Mutating a nanobody against the iron-sulfur cluster assembly protein CyaY

The starting design was a 124-residue nanobody that sat against the strands of CyaY from Pseudomonadota, with CDR3 supplying most of the interface.

Target sequence: MDDSEFNALAEQALARIDAALEACDADLDFELAPGGVLEIEFADRSKIIVNRHSIAKEIWVAARAGGFHFRWDGASWRDTRDNAELMEKLSTLASQQAGEAIVLR

Starting nanobody: ELQLVESGGGLVQAGGSLTVSCAASGRTDIFNGMGWSRQAPGKERELVAGISNDGRTNYADSVKGRFTISRDNAKNTLYLQMNSLKPEDTAMYYCAAGYFDLEPPGLSALILYWGQGTQVTVSG

Predicted structure:
């Protein structure tokens, strides 16, 4: 995967996450900054950060629970440790920090 | 709000040791970790050590084996023990709090709070 291909896939992923947050009923503040860093803020001031690691060709998600890395497998973004799908993992992390069920699809 | 105040910097001879401290006041439970960055004259700030809430640590290659990060949760204090100091370790050392990626081999962070820094000068 070259840099151009990675950036296109990563931008699509960030756009999907942004759209899912827009559609979400939960009380979340979020901002997609220039440079492609997405910050999600919860009511308790904790955050989830979604960023890109261009050299590693990964999406990085940082949450209270820890740091998570995702790679494109040709069809989806998969957690490099447990193979979980990106939107499913984000939903789990967001639910933990919100204290209520949050589904990002 | 979070305030970070560093102390313990100073002048030390090459080969010597020094410990810098960071007193944190406010909430640290909303972040996943804390760490130390440094800025040498004429250089960009670089992350040298991080520690996660669960106690995992990682270090920049330039300091591995010489520096040890630790925290005392009862005192809400972060430490950096620096051994075998070299002139190139001369820098302003900043305490940092935020969201750290400490998965080997990586060491990176999105830092949300910085201290004012403490100067470490290694002569020789």
């Amino acid at each position: 995967m070259d840099d151009s291909e990675f950036n296109a896939l990563a931008e699509q992923a960030l756009a999907r996450i942004d759209a899912a947050l827009e559609a979400c009923d939960a009380d979340l503040d979020f901002e997609l900054a220039p440079g492609g860093v997405l910050e999600i803020e919860f009511a308790d001031r904790s955050k989830i950060i979604v960023n890109r690691h261009s050299i590693a060709k990964e999406i990085w998600v940082a949450a209270r629970a820890g740091g998570f890395h995702f790679r494109w497998d040709g069809a989806s973004w998969r957690d490099t440790r447990d193979n979980a799908e990106l939107m499913e993992k984000l939903s789990t992390l967001a639910s933990q920090q919100a204290g209520e069920a949050i589904v990002l699809r | 709000e979070l305030q970070l105040v560093e102390s313990g910097g100073g002048l030390v001879q090459a080969g010597g040791s020094l410990t810098v401290s960071c007193a944190a006041s406010g909430r640290t439970d909303i972040f996943n970790g804390m760490g130390w960055s440094r800025q040498a004259p004429g250089k960009e700030r670089e992350l040298v050590a991080g520690i996660s809430n669960d106690g995992r640590t990682n270090y920049a290659d330039s300091v591995k084996g010489r520096f040890t990060i630790s925290r005392d949760n009862a005192k809400n204090t972060l430490y950096l023990q620096m051994n075998s100091l070299k002139p190139e370790d001369t820098a302003m050392y900043y305490c940092a709090a935020g969201y750290f990626d400490l998965e080997p081999p990586g060491l990176s962070a999105l830092i949300l709070y910085w201290g004012q820094g403490t100067q470490v000068t290694v002569s020789g």

Numbering runs sequentially along each chain and follows no antibody scheme. In CDR3, Y99, L110 and L112 gathered around target K47 and I49, D101 met target W60 and H69, and E103 paired with target R81. In CDR1, R27 reached target D44, I30 lay on target R45 and S46, and N32 met target A63 and R64.

All structures and mutation effects here were inferred from computational predictions, not measured. Each mutant was made from the parent sequence, the best design so far, and replaced it only if it fared better.

The first mutant was Y99D+L110Y. Y99 had hydrogen-bonded to the backbone of target K47 and rested against K47, I49, A62 and A63, while L110 also touched target I49. The predicted effect on binding was unfavorable. The mutant could not be placed reliably, so no contacts explained the result, though a small charged residue plausibly suited this largely nonpolar patch poorly.

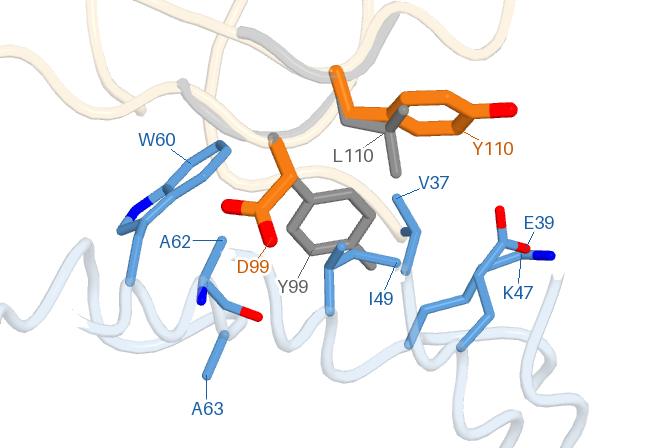
Y99D+L110Y is overlaid on the parent's pose near target K47 and I49, with old side chains gray, new ones orange and target residues blue. Dashes in these pictures mark polar contacts in a single prediction; the text counts only contacts that most of the models share.

In D101T+L110D, the original aspartate had touched target W60 and hydrogen-bonded to H69, and the leucine had covered target I49. Following these mutations, the nanobody was predicted to bind more weakly. Its position was uncertain, and neither mutation could be singled out.

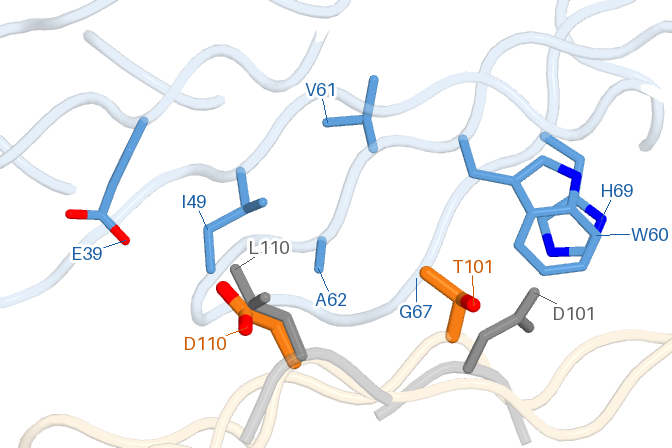
D101T+L110D is shown with target I49, W60 and H69.

E103D shortened the side chain that formed a salt bridge with target R81. With this change, recognition of CyaY was expected to continue essentially unaltered. D103 kept the bridge, suggesting that either acid could reach the arginine. The parent sequence retained E103.

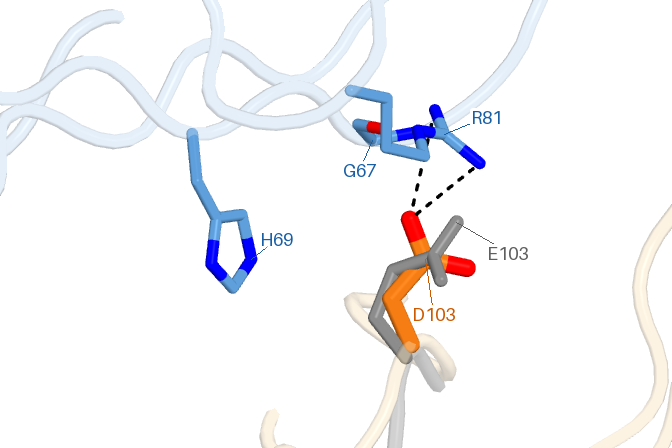
E103D is shown with target H69 and R81.

D101H+S108N replaced the aspartate beside target W60 and H69 and a serine that grazed target H53. The mutant was predicted to bind about equally well and was not kept. H101 lay against target W60, V61, A62 and G67, N108 touched target W60, and binder P105 reached target A56. The added packing may have offset the lost hydrogen bond to target H69.

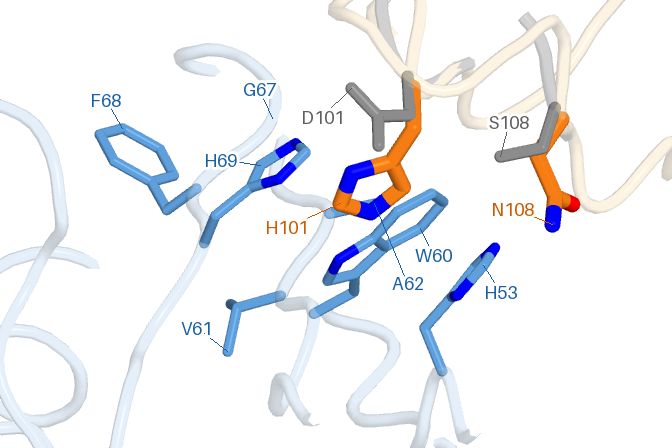
D101H+S108N is shown with target H53, W60, V61 and H69.

D101N+L110H changed the same aspartate, along with the leucine on target I49. In the prediction, the pair seemed to help binding greatly, and this mutant became the parent sequence. N101 kept the hydrogen bond to target H69 and added bonds to the backbone of target V61 and F68, while H110 stayed on target I49. Binder E103 also gained a backbone hydrogen bond with target H69, and binder S108 met target W60. Unlike aspartate, asparagine can donate hydrogen bonds to backbone carbonyls, a plausible advantage here, although the mutations shared the credit.

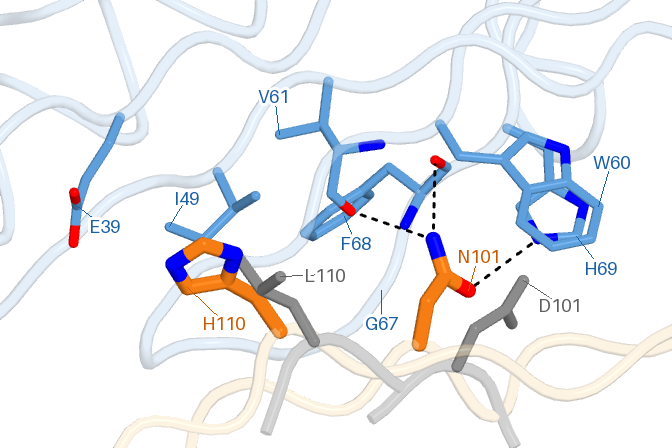
D101N+L110H is shown with target I49, V61, F68 and H69.

Y99F+P104R altered the tyrosine bonded to the backbone of target K47 and a proline that brushed target H69. The computed effect was strongly unfavorable. No dependable structure emerged, so the lost hydroxyl and the lost proline rigidity both remained possible causes.

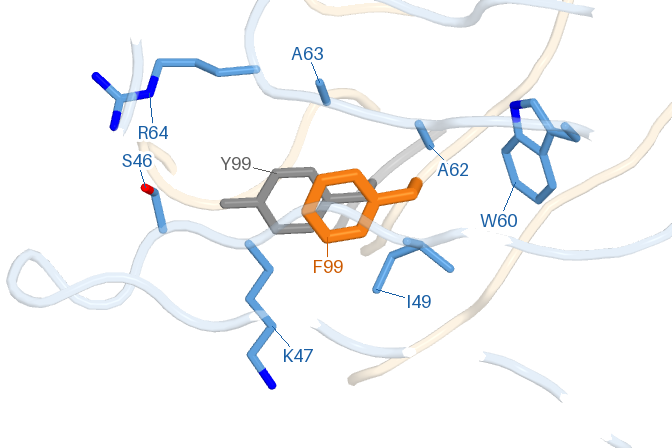
Y99F is shown with target K47, I49 and A63.

L112E replaced a leucine lying against target K47. Following this mutation, the nanobody was predicted to bind more strongly, and E112 joined the parent sequence. The glutamate preserved the packing and added a salt bridge, probably because it could both lie along the lysine and meet its charged tip. In this new parent, binder H110 also hydrogen-bonded to target E39.

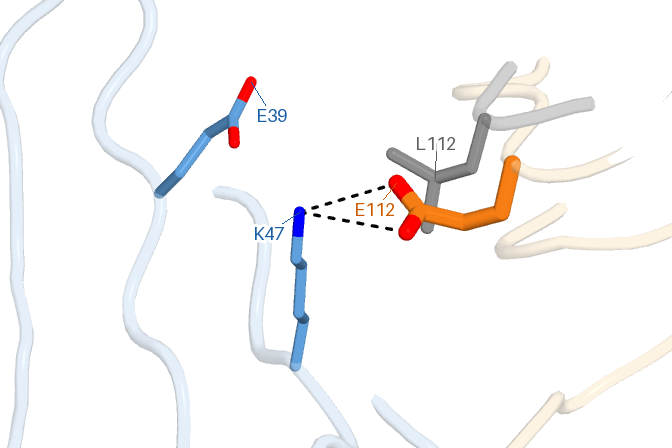
L112E is shown with target E39 and K47.

R56I+H110R changed a CDR2 arginine close to the like charge of target R81, and the histidine on target E39 and I49. With these mutations, recognition was expected to deteriorate. I56 made no lasting contact. R110 formed a salt bridge with target E39, but binder E112 now sat near that same acid, and their repulsion may have undercut the gain.

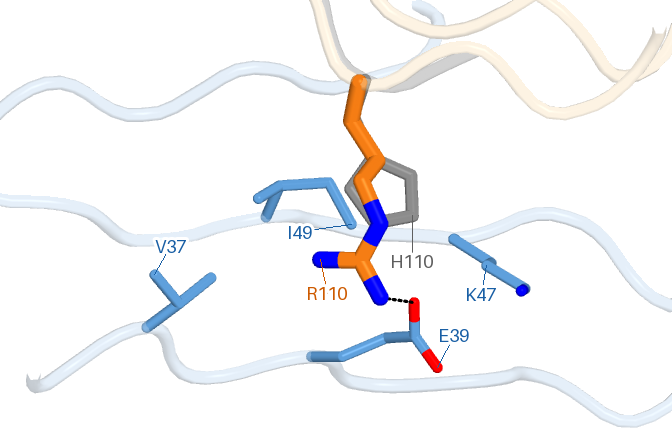
H110R is shown with target E39, K47 and I49.

Y99N exchanged the ring spanning target K47, I49 and A63 for a small amide. The mutant probably bound worse, according to the prediction. N99 touched only target I49 and was apparently too short to reach the K47 backbone.

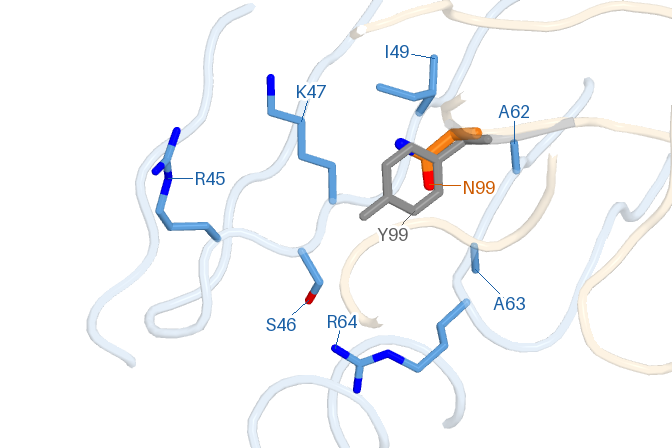
Y99N is shown with target K47, I49 and A63.

In N32Q+S108V, the asparagine had hydrogen-bonded to the backbone of target A63 and touched R64, while the serine had rested on target W60. The pair seemed to hurt modelled binding badly. Q32 touched only target G66, V108 had no stable partner, and binder E112 again neared target E39. Glutamine may have been too long to reproduce the backbone bond, though either mutation could have contributed.

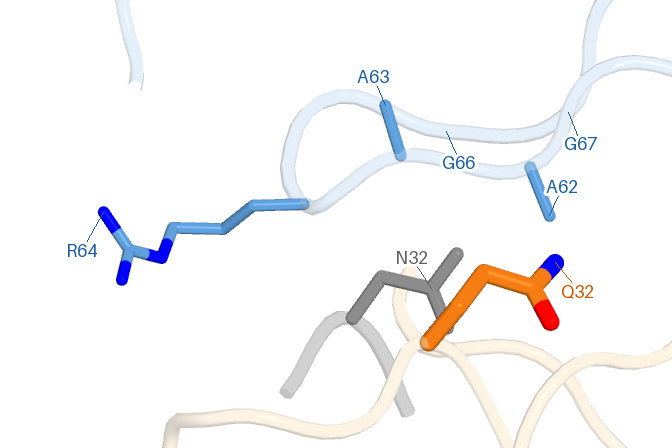
N32Q is shown with target A63, R64 and G66.

N32P+H110P put prolines in place of the residues hydrogen-bonded to target A63 and E39. The predicted effect was highly unfavorable. No trustworthy complex was obtained, but proline's side chain cannot form such bonds, and its ring may also have distorted the loops.

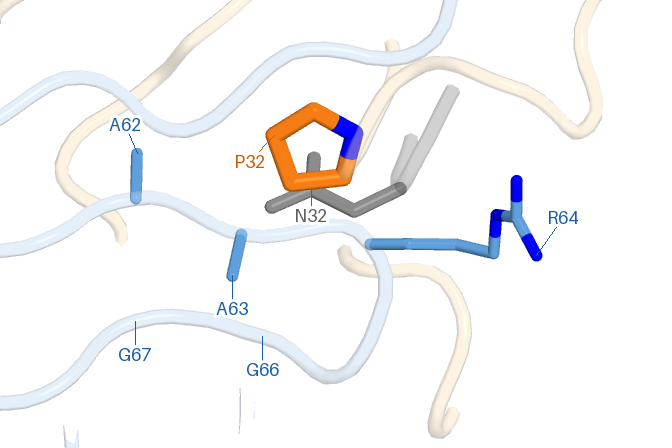
N32P is shown with target A63 and R64.

H110V+E112D changed the histidine on target E39 and I49 and the glutamate paired with target K47. Following these mutations, computed binding was weaker. V110 kept target I49 but lost E39, and D112 kept the salt bridge without the packing. Each smaller residue seemed to do only part of its predecessor's job.

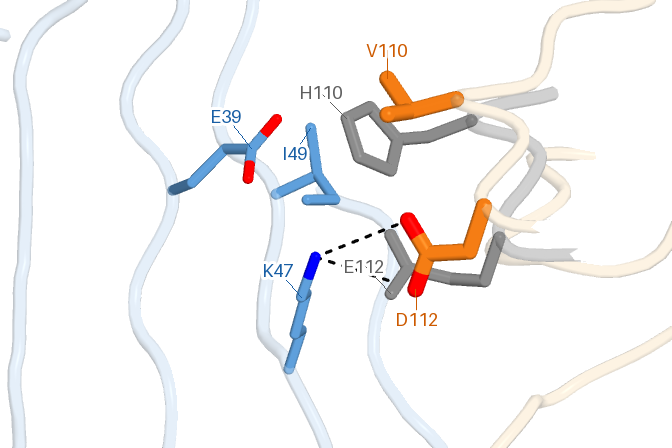
H110V+E112D is shown with target E39, K47 and I49.

R56Y+S108R replaced the arginine near target R81 and the serine on target W60. Recognition was expected to improve, and both mutations entered the parent sequence. Y56 had no consistent contact, whereas R108 lay along target H53 and W60 and hydrogen-bonded to the R52 backbone. Binder N32 and P105 gained packing on target G66 and W60, respectively, although binder N101 lost its bond to target H69. The long reach of R108, relief of repulsion at position 56, or both could explain the gain.

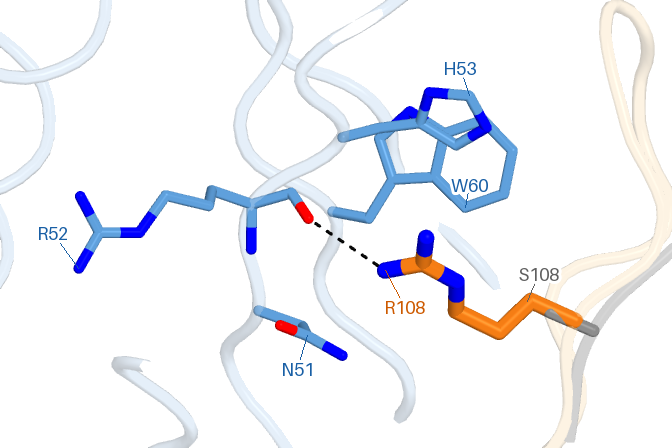
S108R is shown with target R52, H53 and W60.

In I30L+N101D, the isoleucine had rested on target R45 and S46, and the asparagine had touched target W60 and bonded to the V61 backbone. The mutant was predicted to bind far worse. L30 kept the same neighbors, while D101 bonded to target H69 instead of V61. Binder R108 left the target R52 backbone for E58 and H69. The new side-chain interactions apparently did not make up for the lost backbone bonds.

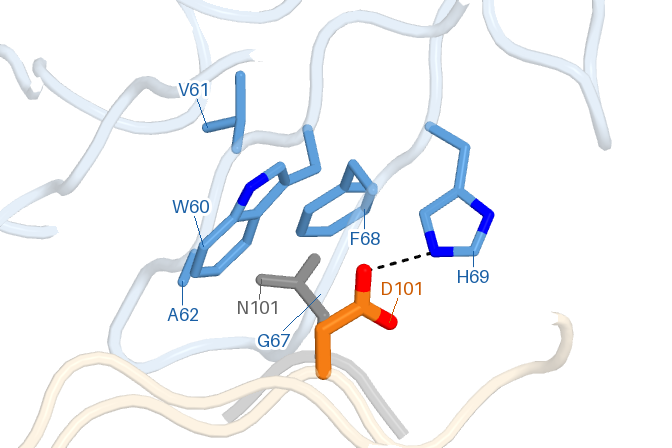
N101D is shown with target W60, V61 and H69.

Y99F, now alone, removed just the hydroxyl from the tyrosine on target K47, I49 and A63. This seemed to hurt predicted binding severely. F99 still touched target K47 and I49 but lost the K47 backbone bond and the A63 contact, and packing by binder N32 and P105 diminished. The hydroxyl probably helped seat the wider interface.

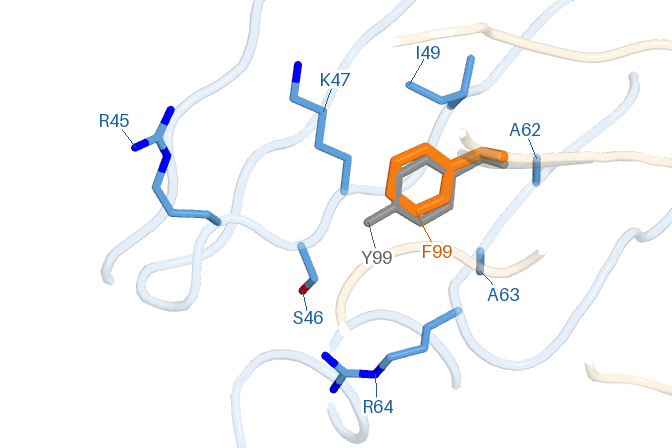
Y99F is shown with target S46, K47, I49 and A63.

N101D+E112D altered the partners of the target V61 backbone and K47 side chain. The modelled effect was strongly unfavorable. D112 kept both its packing and its salt bridge, while D101 bonded to target W60 and H69 but again lost V61. That repeated loss suggested that position 101 needed a hydrogen-bond donor, although N101D was not tested alone.

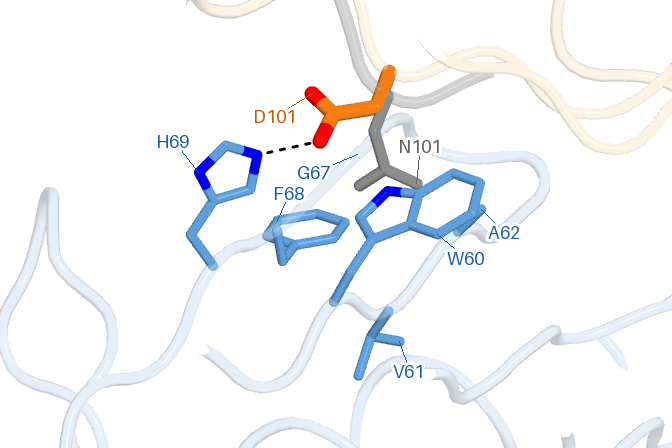
N101D is shown with target W60, V61, G67 and H69.

N101F put an aromatic ring in place of the amide on target W60 and V61. Following this mutation, the nanobody was predicted to bind much more weakly. F101 lay against target W60, V61 and A62 without a hydrogen bond, and binder R108 lost its bond to target R52. Nonpolar bulk appeared to be no substitute for the amide.

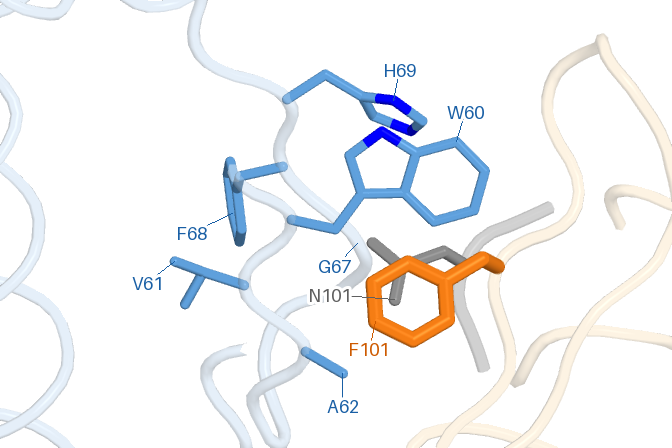
N101F is shown with target W60, V61 and A62.

N32D+G106I changed the asparagine on target A63, R64 and G66 and a glycine that skimmed target W60. Recognition was expected to deteriorate sharply. Without a reliable placement, the cause remained open; the missing donor at 32 and crowding at 106 were both plausible.

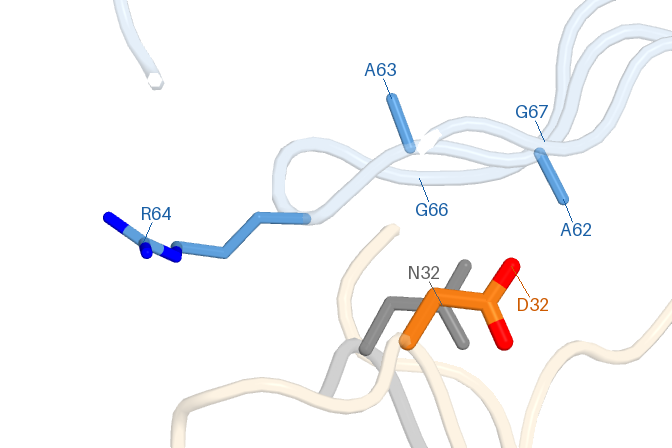
N32D is shown with target A63, R64 and G66.

P104L+H110Y replaced the proline at the edge of target H69 and the histidine on target E39 and I49. The mutant probably bound far worse, judging by the prediction. Y110 reproduced the histidine's contacts and L104 touched target W60 and H69, but binder N101 and R108 lost their bonds to the target backbone. A shift in CDR3 may have outweighed the local packing.

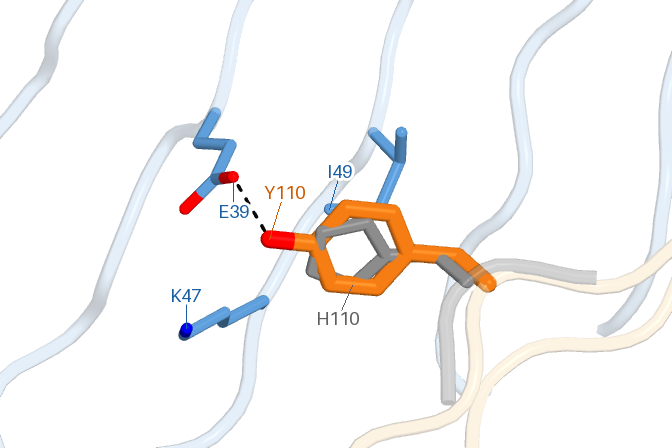
H110Y is shown with target E39, K47 and I49.

The best design carried R56Y+D101N+S108R+L110H+L112E. Its interface was confidently modelled, and it was predicted to bind far better than the starting nanobody.

Final sequence: ELQLVESGGGLVQAGGSLTVSCAASGRTDIFNGMGWSRQAPGKERELVAGISNDGYTNYADSVKGRFTISRDNAKNTLYLQMNSLKPEDTAMYYCAAGYFNLEPPGLRAHIEYWGQGTQVTVSG

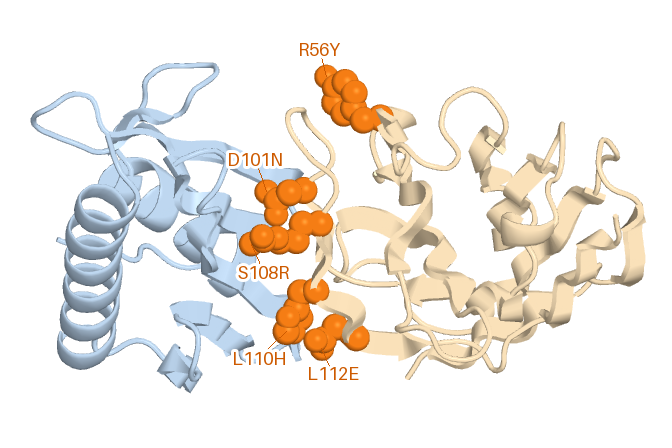
The final complex is shown with CyaY pale blue, the nanobody pale orange and the mutated side chains as orange spheres.

Overall, the predictions favored a binder whose side chains hydrogen-bonded to CyaY's exposed backbone: tyrosine at 99 for target K47, asparagines at 32 and 101 for target A63 and V61, and arginine at 108 for target R52. Single mutations supported Y99 and N101 most directly. Around these, the predictions favored glutamate at 112 for target K47, either acid at 103 for target R81 and, less certainly, histidine at 110 across target E39 and I49. They disfavored removing the hydroxyl or ring at 99, mutants that traded either asparagine for an acid or a nonpolar residue, and extra packing or salt bridges gained at the expense of backbone hydrogen bonds.